# Designing a minibinder against a Dyella DUF3828 protein

A methionine in a loop beside several acidic residues is the landmark of this site on the DUF3828 domain-containing protein from Dyella. The binder is a helical miniprotein of 65 residues. Every structure and outcome here is computed, and no affinity has been measured.

Target: MKQQRLEIFGAWLFVASMMFCHGATAQDVEKTDASAENFLRRVYATYKTGSEPPELSSIATPALRDLLHQEQVALDGEMGVLDADPLCNCQDFDIKVQSIHFDHVSDAHASAVVTFTNFGKASKPVELELAKVKGVWRIDDVAGLQGELKKELKSLKKH

Starting binder: SRLDEIRELLENGEYAEARPILVEMYAEFQEEMRKGRRQSEEEREEYDEFKRLQKEYRRLARAAA

Modelled complex:
Amino acid sequence: MKQQRLEIFGAWLFVASMMFCHGATAQDVEKTDASAENFLRRVYATYKTGSEPPELSSIATPALRDLLHQEQVALDGEMGVLDADPLCNCQDFDIKVQSIHFDHVSDAHASAVVTFTNFGKASKPVELELAKVKGVWRIDDVAGLQGELKKELKSLKKH
Amino acid sequence: SRLDEIRELLENGEYAEARPILVEMYAEFQEEMRKGRRQSEEEREEYDEFKRLQKEYRRLARAAA
Repeated sequence: MKQQRLEIFGAWLFVASMMFCHGATAQDVEKTDASAENFLRRVYATYKTGSEPPELSSIATPALRDLLHQEQVALDGEMGVLDADPLCNCQDFDIKVQSIHFDHVSDAHASAVVTFTNFGKASKPVELELAKVKGVWRIDDVAGLQGELKKELKSLKKH
Repeated sequence: SRLDEIRELLENGEYAEARPILVEMYAEFQEEMRKGRRQSEEEREEYDEFKRLQKEYRRLARAAA
């Protein structure tokens, strides 16, 4: 079992380089996909009961993080909005990723749809925009959250 | 319940009195959500009603300001 797992890990890392035709473009796209895919799989792996997933702001781009902060400040700073976690649309979790579909992938940006189960039941897929910031993948948007935050902030200023 | 108390306070326009109860419950819900423990049907109903009252509080308190 352990020897087989070691060979599988090693083979996947090297085999990803060897299994594809030697086009630099295909290898670059696969590496970019694996990097963005690995980021998302690591994020969703934290969604096990009893684990504490990272707060969205800690893995967000500066643009999304700044909007989240502005909303917190505008809402009095003592009490945030109690909403389901936008990454799962849930308040409780035991998540298993079923698939990650990339609509667009580049070196610095990716658009993805994550399909998952929660407690063994199919959940609504989550649409994500990713951006690489100083070499690190970050979440730039979740199901149009940036747009909703901007609308909310305009509404709060007008009264 | 605390939700019933919040609801009555909001209906009576007593937003300053409702706020500390909302803040306390928010902190409790956030702590529970951090670990993602499976919610019972009753806990989910309580969570959903709290979200509704928190939204209503914000709407009503801002309209009165």

The methionine is target M79. It and its neighbour L82 meet binder helices 2 and 3, while the loop joining those helices lies against target Q91, D92 and F93. Each step substitutes binder residues in the reference, the best design so far.

## 1. Y26->F + R38->M + D48->T

The Y26->F + R38->M + D48->T variant is predicted to bind far worse and is dropped. In the reference, Y26 rests on target M79, G80 and L82, R38 lies against target F119, and D48 has no lasting partner. The variant has no reliable docked model, so the cause cannot be traced.

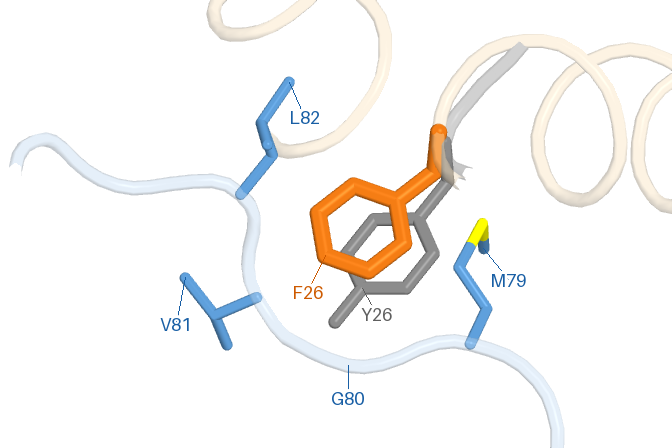
Y26->F overlaid on the reference pose near target M79, G80 and L82, with the old side chain gray, the new one orange and target residues blue. These views use one predicted model apiece and draw its polar contacts as dashes; only those that persist from model to model count as bonds in the text.

## 2. R19->E + G36->D + F50->R

For R19->E + G36->D + F50->R, predicted affinity declines steeply. R19 forms salt bridges with target D76 and E78, G36 hydrogen-bonds backbone to backbone with target F93, and F50 covers target L82. No convincing complex remains. New acids facing an acidic surface could explain this, as could a charge replacing a nonpolar contact.

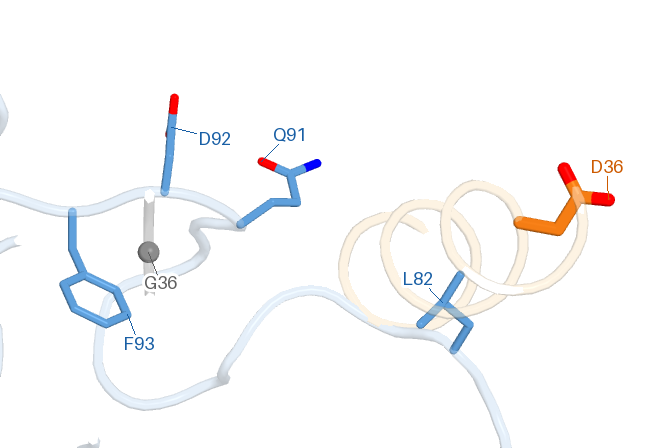
G36->D overlaid on the reference pose near target Q91, D92 and F93.

## 3. K35->T

If K35->T is introduced, predicted binding is severely impaired. K35, at the end of helix 2, bonds through its backbone to target G50 and pairs its charge with target E52. With threonine, the binder cannot be placed with confidence. Losing the charge may matter, and a beta-branched residue may also distort the helix end.

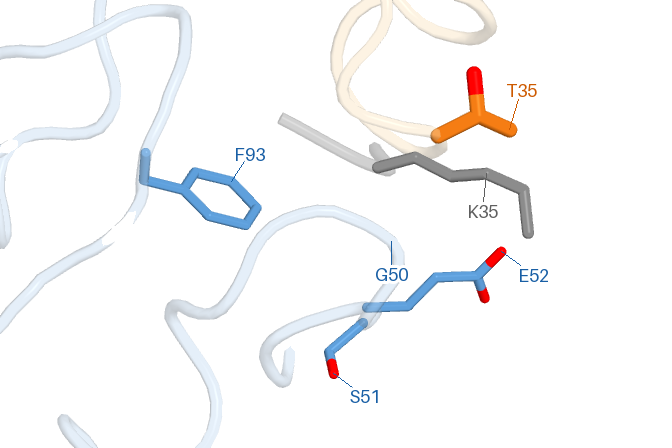
K35->T overlaid on the reference pose near target G50, S51 and E52.

## 4. Q39->L

Against the reference, Q39->L comes out worse in the prediction. Leucine keeps the glutamine's packing and backbone hydrogen bond with target D92, but gives up target Q91. Binder Y47 also loses its bond to the target A84 backbone, and binder R62 leaves target L156. These scattered losses may account for the cost in this background.

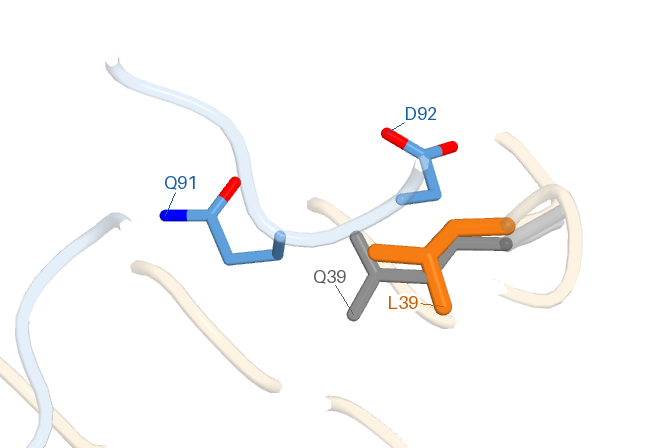
Q39->L beside target Q91 and D92.

## 5. D48->M

The D48->M variant brings no predicted gain or loss, and the reference stands. Neither side chain at this helix 3 position engages the target consistently. Binder Y47 next door loses its bond to the target D83 backbone, at no evident cost.

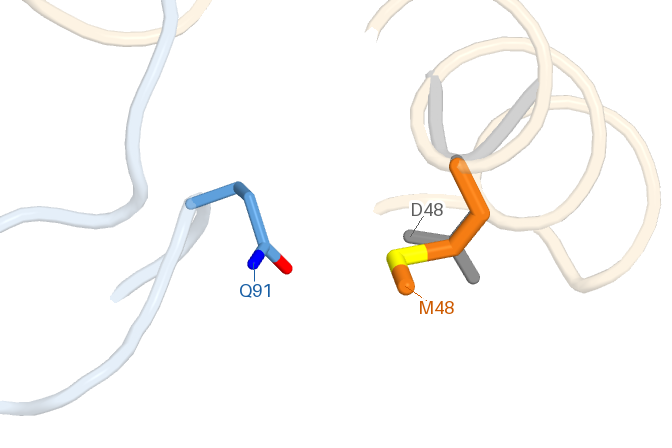
D48->M with target Q91.

## 6. Y47->F

With Y47->F, predicted affinity improves greatly, and the variant becomes the reference. The helix 3 tyrosine sits against target L82 and Q91 and hydrogen-bonds to the backbone of D83 and A84. Phenylalanine lacks the hydroxyl and lies against D83 and Q91 instead.

Helix 2 adjusts too. Binder L22 and V23 leave target M79, V23 reaches G77, and Y26 reaches E78. Binder R19 gives up its salt bridge with target D76 and gains a bond to the L75 backbone. My inference is that the hydroxyl holds the binder in a poorer register, so removing it is worth the lost bonds.

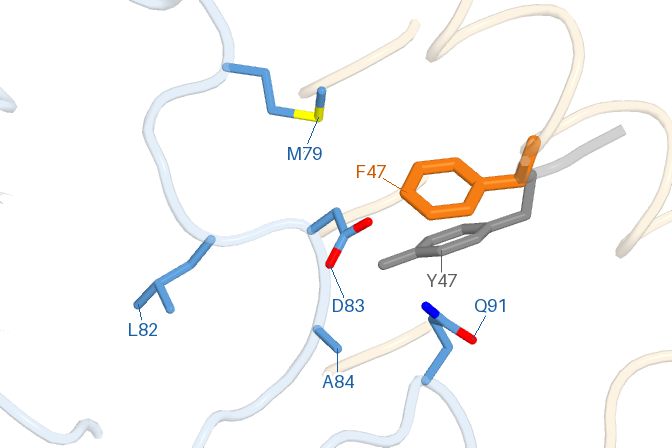
Y47->F among target L82, D83, A84 and Q91.

## 7. Y26->L + R58->I + R62->S

Introducing Y26->L + R58->I + R62->S is expected to impair binding badly. L26 keeps target M79 but trades E78 for L82. In helix 3, R58 offers a salt bridge to target E78 and a bond to the M79 backbone, whereas isoleucine only grazes M79 and V81. R62 reaches target L156 and H159, while serine just brushes H159. The binder shifts, and R19 loses its bonds to the target backbone. Shorter side chains plausibly cannot hold the register, though none is tested alone.

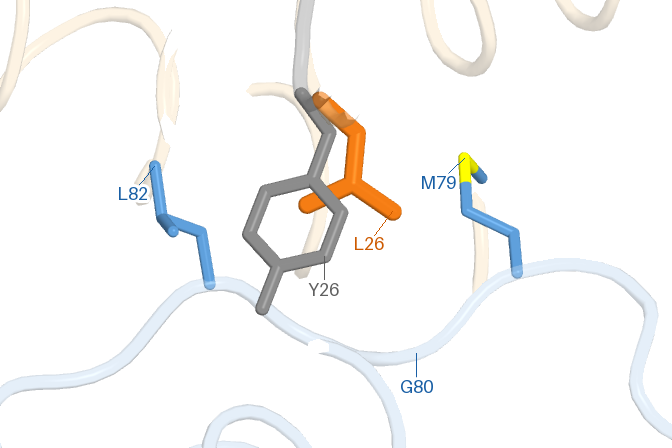
Y26->L near target M79, G80 and L82, with the old binder overlaid on the new pose.

## 8. V23->M + R38->K + Q39->I

Relative to the reference, V23->M + R38->K + Q39->I is computed to be much worse. K38 still meets target F119, and I39 keeps D92 while adding Q91. In helix 2, however, M23 meets target M79 where valine meets G77, and the binder moves, pulling R19 off L75, D76 and E78. Methionine may be too long to sit beside G77, but the substitutions cannot be separated.

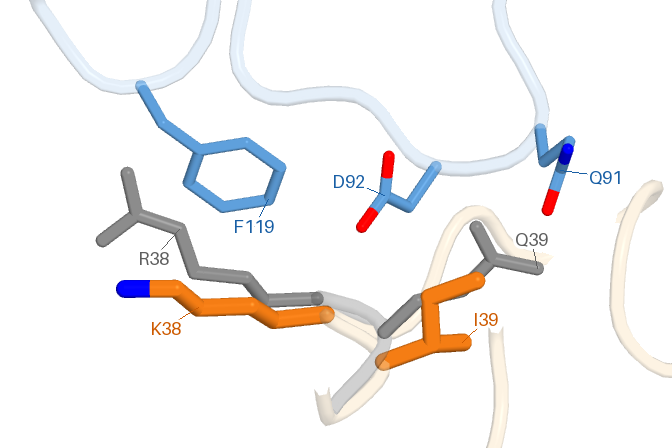
Q39->I and R38->K near target Q91, D92 and F119, with the old binder overlaid on the new pose.

## 9. K35->E + Q39->L + R62->L

The K35->E + Q39->L + R62->L variant is dropped, with far weaker predicted binding. The original residues engage target G50, D92 and L156 with H159, respectively, and the variant finds no dependable placement. A glutamate near target E52 is a reasonable suspect, although the other substitutions may contribute.

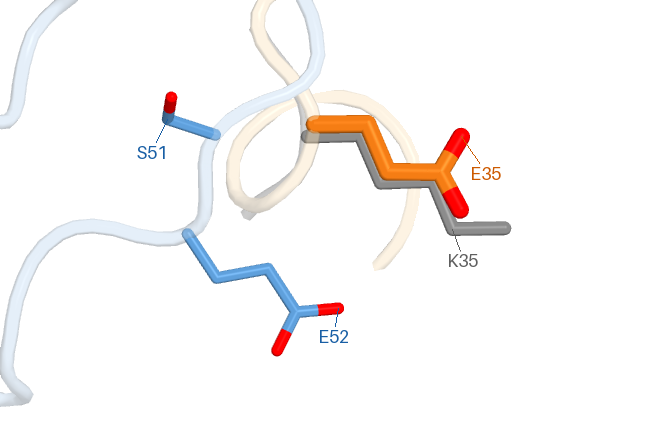
K35->E near target S51 and E52.

## 10. K35->T

For K35->T, now on the F47 background, predicted affinity again falls sharply, and no trustworthy complex emerges. Here K35 makes only its backbone bond to target G50, so a lost salt bridge cannot be the whole explanation. Lysine may favor the local conformation that this bond needs.

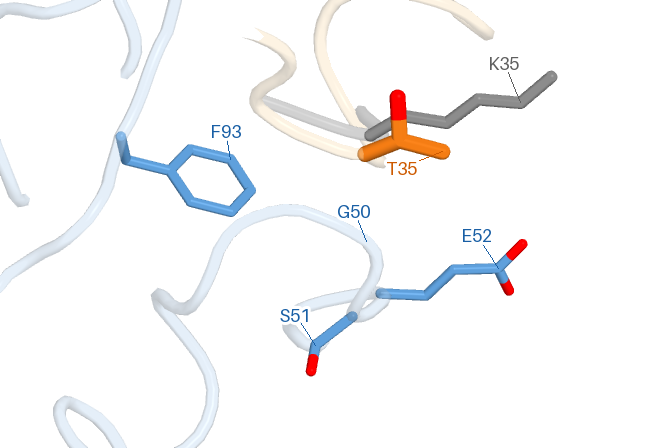
K35->T overlaid on the reference pose near target G50, E52 and F93.

## 11. R19->E

If R19->E is made alone, modelled binding is heavily impaired. This helix 2 arginine donates hydrogen bonds to the backbone of target L75 and D76 and pairs with E78. Glutamate can do neither, is probably repelled, and makes no lasting contact. Binder V23 also loses target G77, and F47 loses D83, suggesting that R19 positions much of the interface.

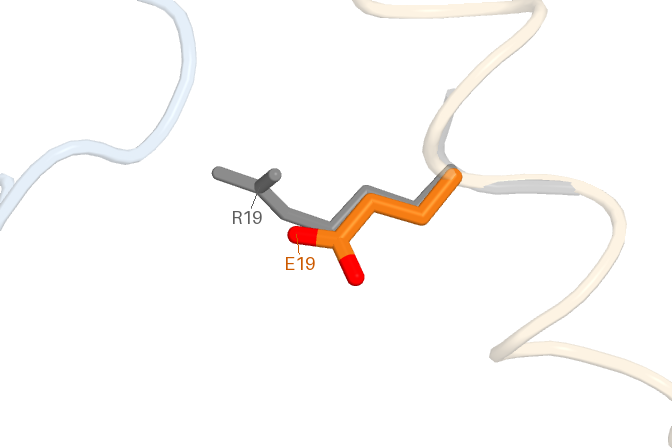
R19->E with the old binder overlaid on the new pose and no target residue near enough to draw.

## 12. M33->H + Q39->T + R62->V

Compared with the reference, M33->H + Q39->T + R62->V fares far worse in the prediction. M33 in helix 2 leans on target Q91, Q39 holds D92, and R62 reaches L156 and H159. With no credible docking for the variant, the contacts cannot show which substitution is responsible.

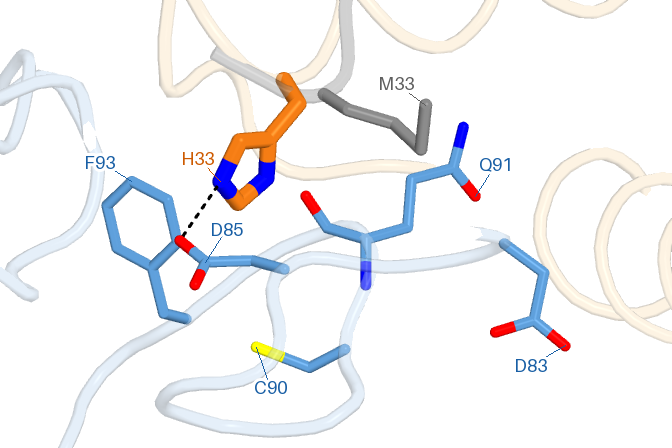
M33->H near target D83, Q91 and F93.

## 13. Y26->F + R34->N + R58->Y

The Y26->F + R34->N + R58->Y variant is expected to bind much worse and is set aside. Y26 lies on target E78 and M79, R34 on E52, and R58 bonds to E78 and the M79 backbone. The variant's placement is uncertain. Removing arginines from beside target acids is a plausible cause, so F26 cannot be judged separately.

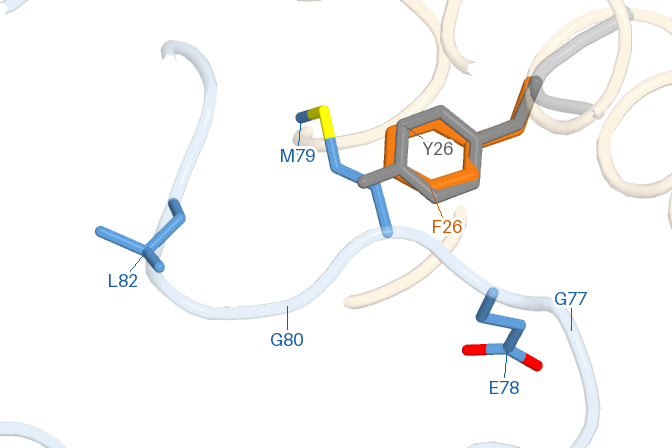
Y26->F overlaid on the reference pose near target E78, M79 and L82.

## 14. Y26->W + M33->F + Q39->L

With Y26->W + M33->F + Q39->L, predicted affinity improves, and all three are carried into the new reference. W26 keeps target M79 but not E78, F33 takes over the contact with Q91, and L39 preserves the hold on D92. Binder V23 gains target E78, and R62 bonds to S155. Binder Y57 loses a bond to target E78, while an unfavorable approach of binder E31 to target E52 disappears.

The larger rings may fit M79 and Q91 better, but neither is isolated. Since Q39->L alone is unfavorable in step 4, it is either context-dependent or outweighed here.

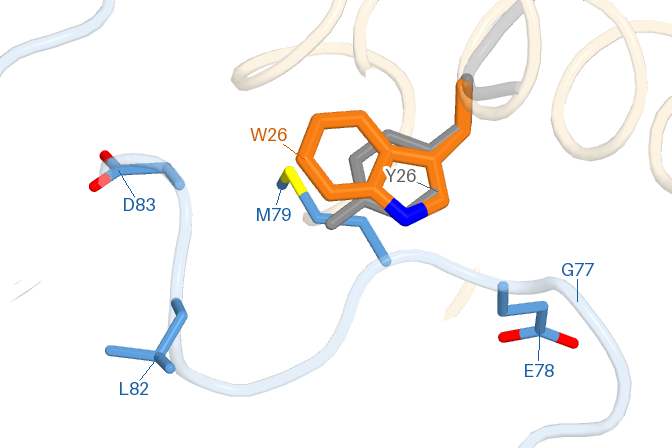
Y26->W near target E78, M79 and L82.

## 15. S40->T

Introducing S40->T leaves predicted binding about the same, so serine stays. Neither residue at this loop position holds onto the target, and the extra methyl group apparently has nothing to meet.

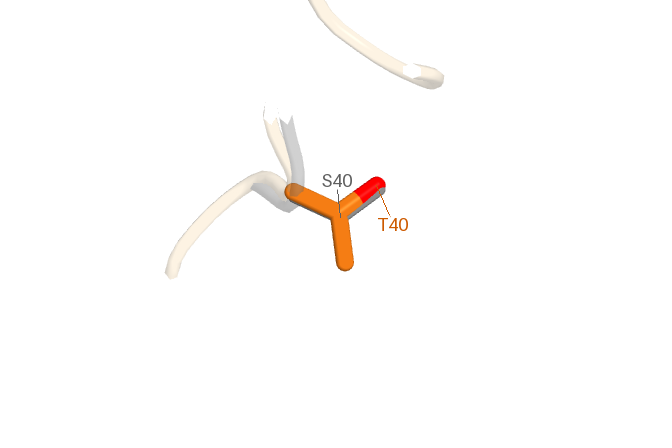
S40->T, with no target residue near enough to draw.

## 16. G36->M + R38->V + R62->T

Against the reference, G36->M + R38->V + R62->T is modelled as worse and is not kept. M36 touches target G50 through P53 as well as F93, but the glycine's backbone bond to F93 disappears, as does that of binder K35 to G50. V38 keeps target F119 and removes a like charge near K121, while T62 lets go of S155 and H159. The added packing seems not to repay the lost hydrogen bonds.

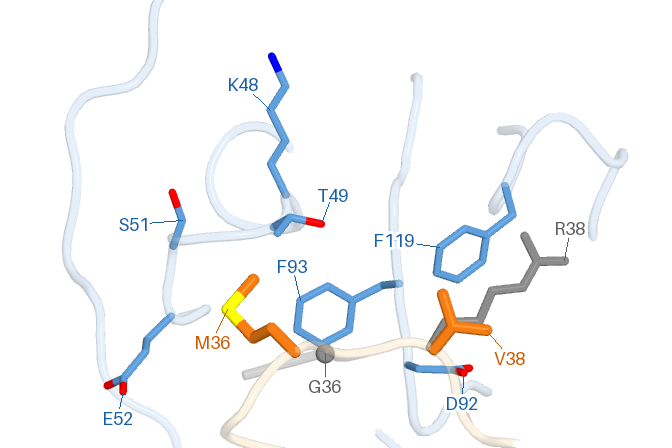
G36->M and R38->V near target S51, E52, F93 and F119.

## The resulting design

The best design comes from step 14 and carries Y26->W + M33->F + Q39->L + Y47->F. It is predicted to bind far better than the start, with a confidently modelled interface.

Final binder: SRLDEIRELLENGEYAEARPILVEMWAEFQEEFRKGRRLSEEEREEFDEFKRLQKEYRRLARAAA

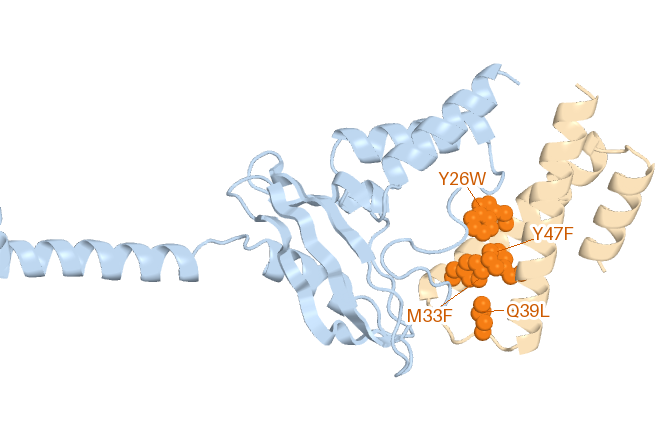
The final complex, with the target pale blue, the binder pale orange and side chains that differ from the start as orange spheres.

## What this target wants

Single substitutions give the firmest guidance. The predictions favor phenylalanine over tyrosine at binder 47, against target D83 and Q91. They favor arginine over glutamate at 19, facing target L75, D76 and E78, and lysine over threonine at 35, beside target G50.

Combined substitutions suggest, less certainly, large aromatics at binder 26 and 33 against target M79 and Q91, a compact valine at 23 beside G77, and glycine at 36 for backbone pairing with F93. They also support long, basic side chains at 58 and 62, reaching target E78 and S155 with H159. Position 39 bonds to target D92 through the backbone, and leucine there is supported only alongside W26 and F33. Positions 40 and 48 tolerate the changes tried.

The predictions argue against placing acids opposite this acidic surface, shortening the arginines that reach it, or adding bulk at the expense of backbone hydrogen bonds.